# A nanobody against a transposase IS200-like protein

The target was a transposase IS200-like domain-containing protein from Bacillota, possibly a single domain of it.

Target sequence: MILPKGVTGYYYAEHDMPPTIDGKQFKQHCFSIMGRNNGQVFGSLEQQIAVNFFNAEVKVFNKHMHILLNVHYPFLAFASFVDFENIDFIDEPELMKQFSPFYKVLGREELIDPLIIKEGTGKIILENDNELNSAELNQIAYWKPKSVGEVIYNFWD

Starting nanobody, numbered sequentially along the chain: QVQLVESGGGLVQPGGSLRLSCAASGFSLSDSYSSWVRQAPGEGFEWVSSIGDNGATEDGDSAKGRFTTSRDDAKNTLYLQMSNLQPEDTGVYYCATVDLDDPDFSAESWGQGTQVTVSS

All structures here were computer models, and all effects on binding were predicted from them rather than measured.

## CDR3 against the target's helix and strands

The first candidate altered the binder by F to R at position 105, and its predicted grip on the target loosened sharply. In the starting design, this CDR3 phenylalanine lay against the target's helical F26 and K27 and strand residues V41, G43 and A56. The arginine variant could not be placed with confidence. Presumably a charged, flexible side chain was a poor replacement for a ring in such greasy surroundings.

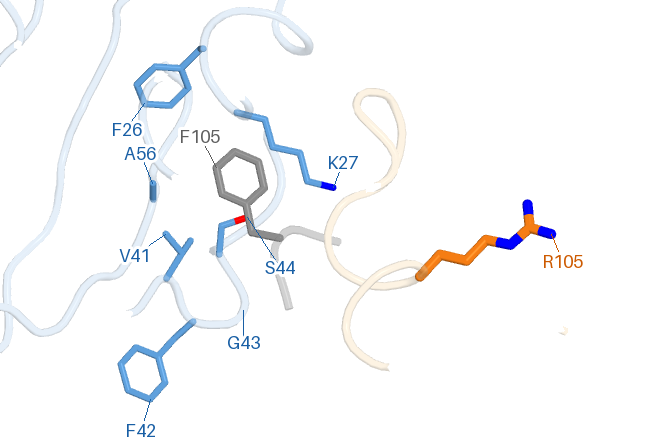
F to R at position 105, overlaid on the starting pose near target F26, K27, V41 and A56, with the old side chain gray, the new one orange and target residues blue. Throughout, dashed lines are the polar contacts of just the one model drawn; the text follows the consensus of the predictions, so the two can differ.

V to L at position 98, also in CDR3, seemed to diminish predicted affinity. The valine had rested on the target's K27 and F31, whereas the leucine variant gave no reliable model of the complex. The longer side chain may not have fitted, but there were no contacts to check that against.

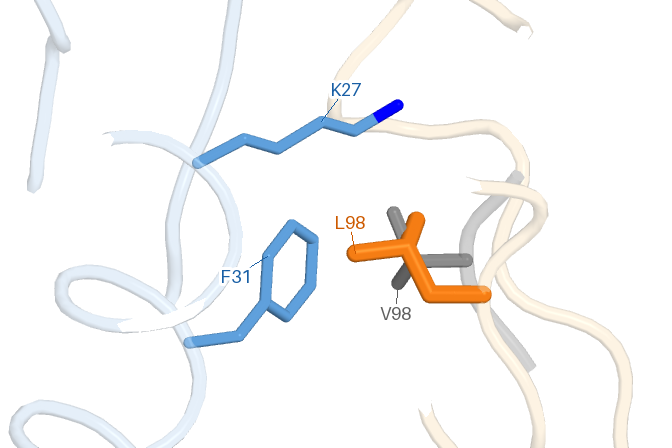
V to L at position 98, with target K27 and F31.

## CDR1 and CDR2 along the helix

For G to F at position 52, the predicted change in binding was a large increase, and this candidate became the incumbent. The CDR2 glycine had only grazed the target's Q28, while the new ring packed against both Q28 and S32. The binder's neighboring D53 also gained hydrogen bonds to target Q25 and Q28, including a backbone bond with Q28. The ring probably filled empty space over the helix and helped settle the loop.

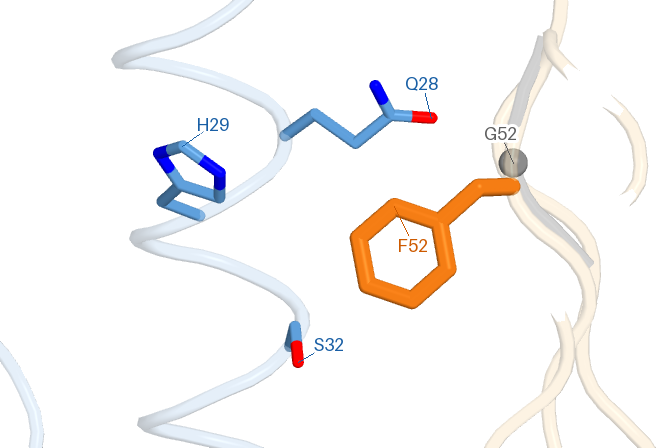
G to F at position 52, with target Q28, H29 and S32.

One would expect the next candidate, Y to H at position 33, to bind about as tightly as the incumbent. The CDR1 tyrosine had covered the target's Q28, F31 and S32. Histidine kept Q28 and S32 and made a hydrogen bond to Q28, but no longer reached F31. Elsewhere, the binder's P103 picked up contact with target L45. The gains may have offset the lost aromatic packing, and tyrosine stayed.

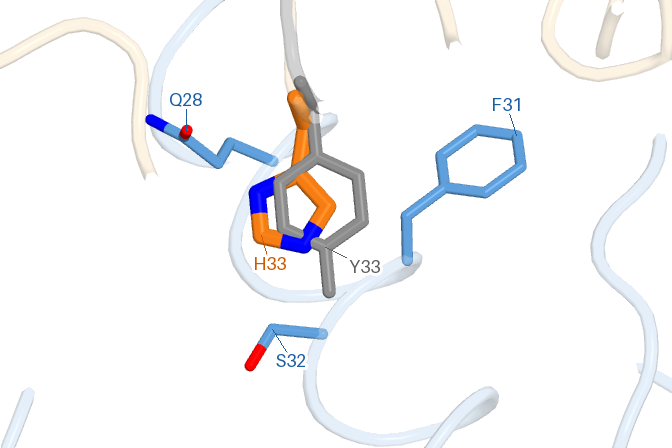
Y to H at position 33, with target Q28, F31 and S32.

Substituting E to H at position 58 left the predicted grip much as it was. This CDR2 glutamate had formed a hydrogen bond to the target's S32 and a salt bridge with R36. Histidine replaced them with a hydrogen bond to R36, which suggested that a polar partner for the arginine was enough, even without a negative charge. The incumbent kept its glutamate.

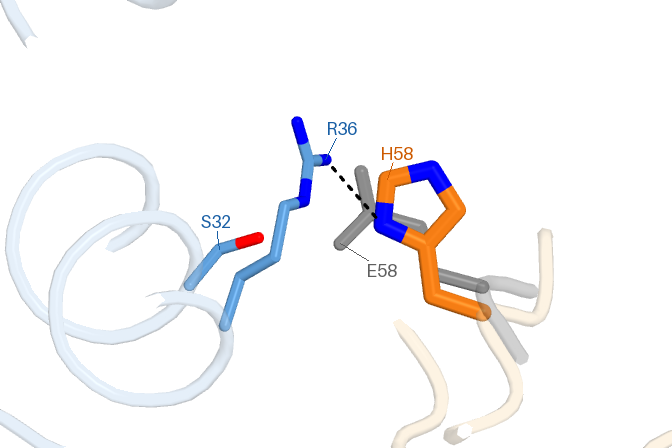
E to H at position 58, with target S32 and R36.

## The middle of CDR3

P to D at position 103 appeared to leave predicted affinity intact. The proline had made a backbone hydrogen bond to S44, in a target loop, while the aspartate merely brushed L45. Losing that bond had little apparent cost, so the position probably contributed little. The substitution was not carried forward.

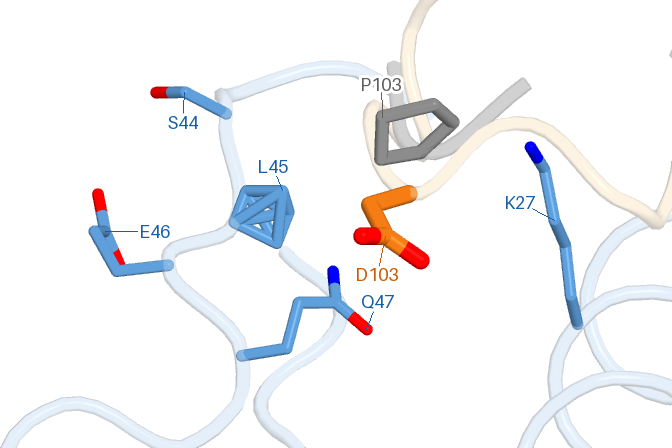
P to D at position 103, with target K27, S44, L45 and E46.

For D to E at position 102, the prediction was essentially no change in binding. Aspartate and glutamate both made a backbone hydrogen bond to the target's K27. A main-chain interaction need not depend on side-chain length, and the charge was conserved, which likely explained the tie. The aspartate remained.

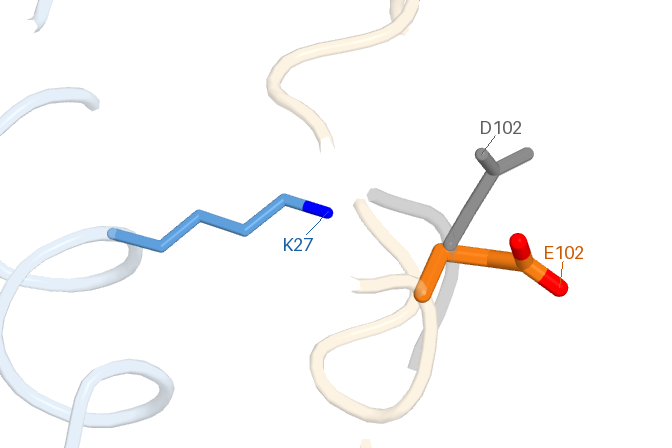
D to E at position 102, with target K27.

## The helix face around Q28 and S32

With Y to F at position 33, one would expect tighter binding than the incumbent's, and this candidate took its place, now carrying both F33 and F52. The phenylalanine touched the target's Q28, F31 and S32 just as tyrosine had, so the contacts alone did not explain the gain. Perhaps the tyrosine hydroxyl had been partly buried without a partner. That would fit the histidine result too, since that polar ring did find a hydrogen bond but gave up F31.

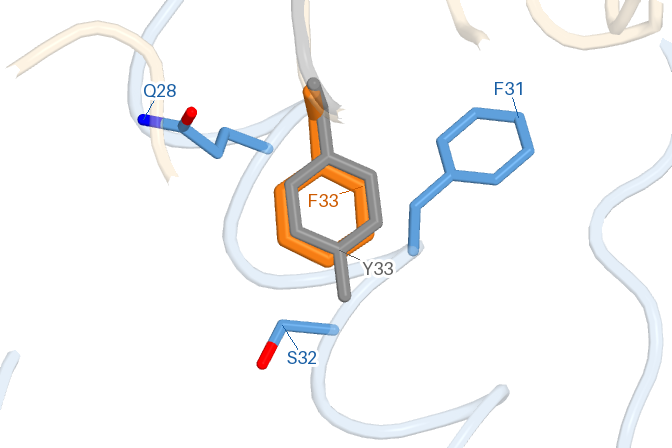
Y to F at position 33, with target Q28, F31 and S32.

The binder was next altered by F to S at position 52, which greatly loosened its predicted grip. Where the ring had covered the target's Q28 and S32, serine hardly reached Q28. The binder's D53 lost its hydrogen bond to target Q25, and a new backbone bond between framework W47 and target N38 did not compensate. Serine thus behaved much like the original glycine, supporting the idea that this site needed bulk. F52 was retained.

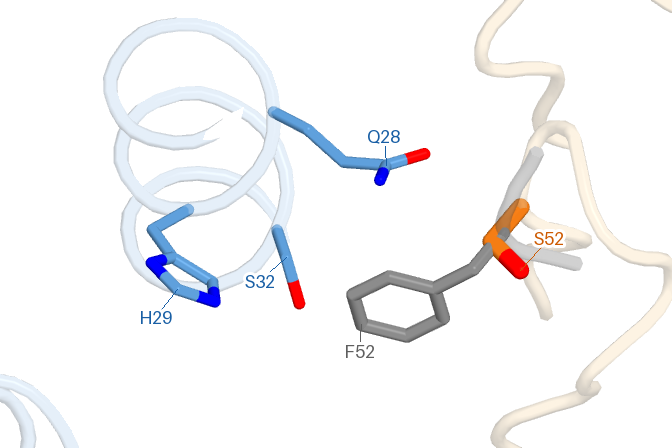
F to S at position 52, with target Q28, H29 and S32.

## CDR3 and the flanking contacts

S to A at position 106 seemed to enhance predicted affinity, and the candidate became the incumbent. The CDR3 serine had hovered at the edge of the target strand formed by V41, F42 and G43, whereas alanine packed against F42. A methyl group plausibly suited that nonpolar neighbor better than a hydroxyl did. The gain came even though the binder's P103 lost contact with target E46 and its D104 lost a backbone hydrogen bond to K27.

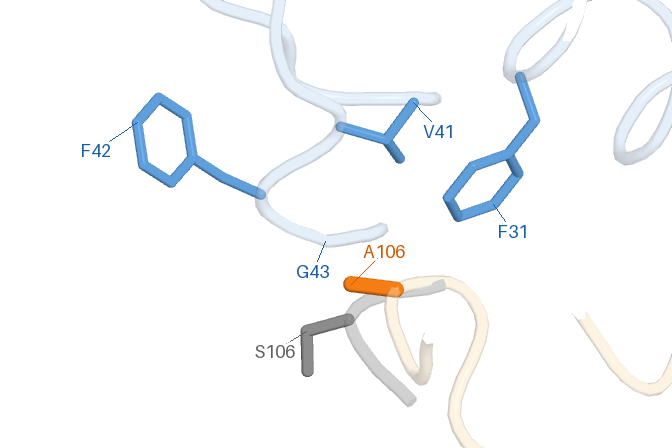
S to A at position 106, with target F31, V41, F42 and G43.

For L to Y at position 100, the computed effect on binding was a large decrease. The CDR3 leucine had sat against the target's K27 and Q28, long side chains whose aliphatic stems can support hydrophobic packing. With tyrosine there was no trustworthy pose to inspect. The ring may have been too bulky for the site, and leucine stayed.

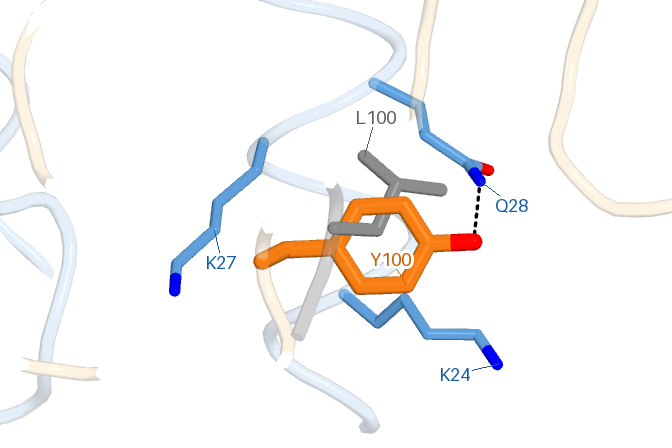
L to Y at position 100, with target K24, K27 and Q28.

One would expect F to S at position 105 to make binding far weaker than the incumbent's. In that design the ring lay against the target's F26, K27, V41, S44 and A56, and serine replaced all of this packing with a backbone hydrogen bond to K27. The binder shifted on the target, and its D53 lost the hydrogen bond to Q25. Taken with the arginine result, this suggested that F105 was a hydrophobic anchor that helped fix the whole pose.

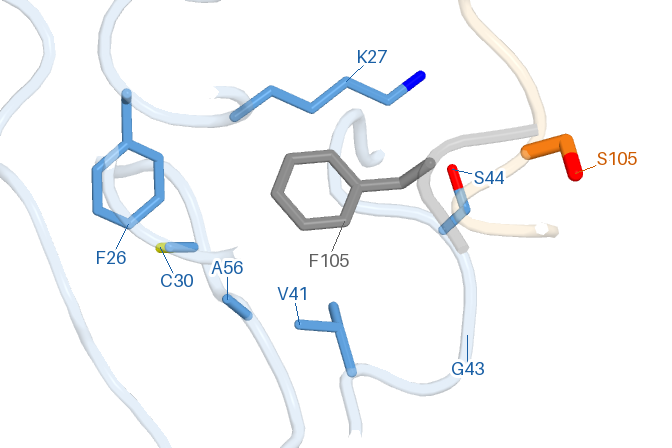
F to S at position 105, with target F26, K27, V41, S44 and A56.

Changing L to F at position 100 loosened the predicted grip markedly. The ring kept leucine's contacts with the target's K27 and Q28 and extended to K24, and the binder's F105 gained a backbone hydrogen bond to K27. However, the binder's D101 lost its salt bridge with K24, while D53 and E58 lost their hydrogen bonds to Q25 and S32, respectively. The extra bulk apparently disturbed polar pairings along the helix, as may also have happened with tyrosine.

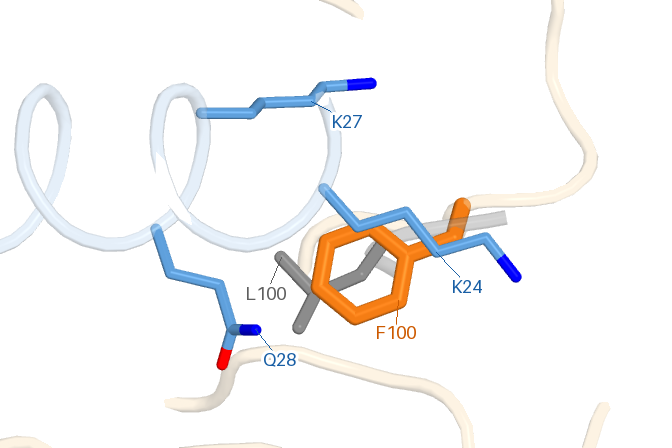
L to F at position 100, with target K24, K27 and Q28.

E to D at position 58 seemed to leave predicted affinity about the same. The shorter acid kept the salt bridge with the target's R36 but lost the hydrogen bond to S32. As with histidine, that bond looked dispensable while R36 still had a partner. Glutamate again stayed in the incumbent.

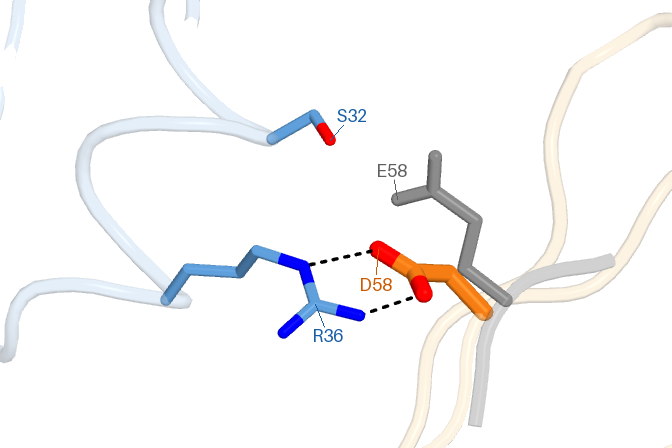
E to D at position 58, with target S32 and R36.

For L to I at position 100, the prediction was a decrease in binding, though a smaller one than with either aromatic residue. Isoleucine packed on the target's K24 and Q28 instead of K27 and Q28. The binder's F52 gained contact with target H29, but D53 lost its hydrogen bond to Q25 and F105 lost contact with S44. Since isoleucine is the same size as leucine and branches closer to the backbone, shape probably mattered here as well as volume. Leucine was kept.

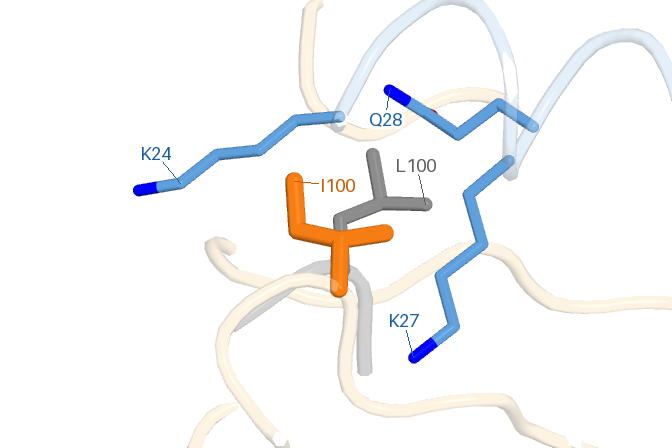
L to I at position 100, with target K24, K27 and Q28.

One would expect the candidate with E to Y at position 108 to bind far more weakly than the incumbent. Both side chains at this CDR3 position packed on the target's F31. In the variant, the binder's P103 even gained backbone hydrogen bonds to target S44 and L45 and contact with E46. The contacts therefore did not account for the drop, and the glutamate was retained.

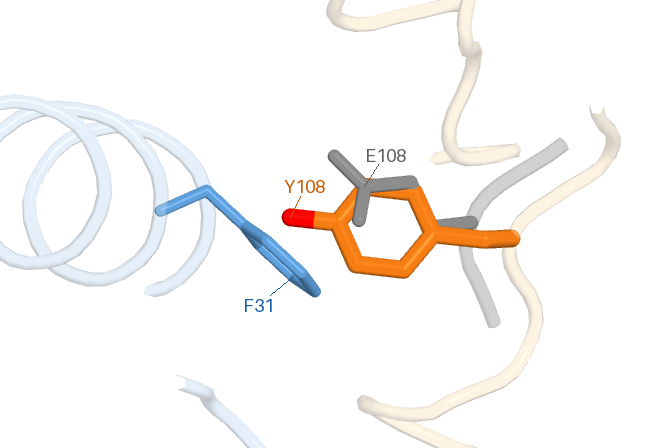
E to Y at position 108, with target F31.

## What the target wants from a binder

The best design combined G to F at position 52, Y to F at position 33 and S to A at position 106. It had a confidently modelled interface and was predicted to bind far better than the starting nanobody.

Final sequence: QVQLVESGGGLVQPGGSLRLSCAASGFSLSDSFSSWVRQAPGEGFEWVSSIFDNGATEDGDSAKGRFTTSRDDAKNTLYLQMSNLQPEDTGVYYCATVDLDDPDFAAESWGQGTQVTVSS

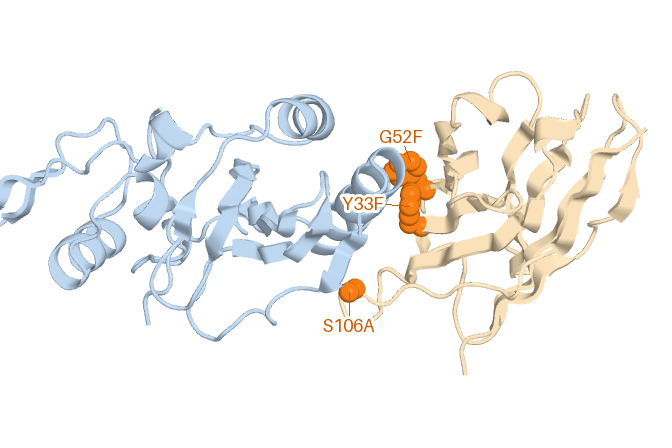
The final complex, with the target pale blue, the binder pale orange and the side chains that differ from the start shown as orange spheres.

The predictions favored well-fitted nonpolar side chains against the target's K24 to S32 helix and the strands beside it. On the binder, that meant phenylalanine at position 105 between helix and strands, phenylalanines at 33 and 52 over target Q28 and S32, and alanine at 106 against target F42. Leucine was preferred at 100 and valine at 98, where even conservative substitutions lowered predicted affinity.

Polar contacts surrounded this core. The binder's D53 bonded to target Q25 and Q28, D101 paired with K24, and D99 and D102 made backbone hydrogen bonds to K27, although positions 53, 99 and 101 were never varied. Position 58 accepted glutamate, aspartate or histidine opposite target R36, and positions 102 and 103 tolerated the acidic replacements tried.

The predictions argued against tiny side chains at 52, polar or charged ones at 105, aromatic rings at 100 and tyrosine at 108. They favored preserving the fit along the helix over simply adding contacts, since several candidates gained new contacts and were still predicted to bind more weakly.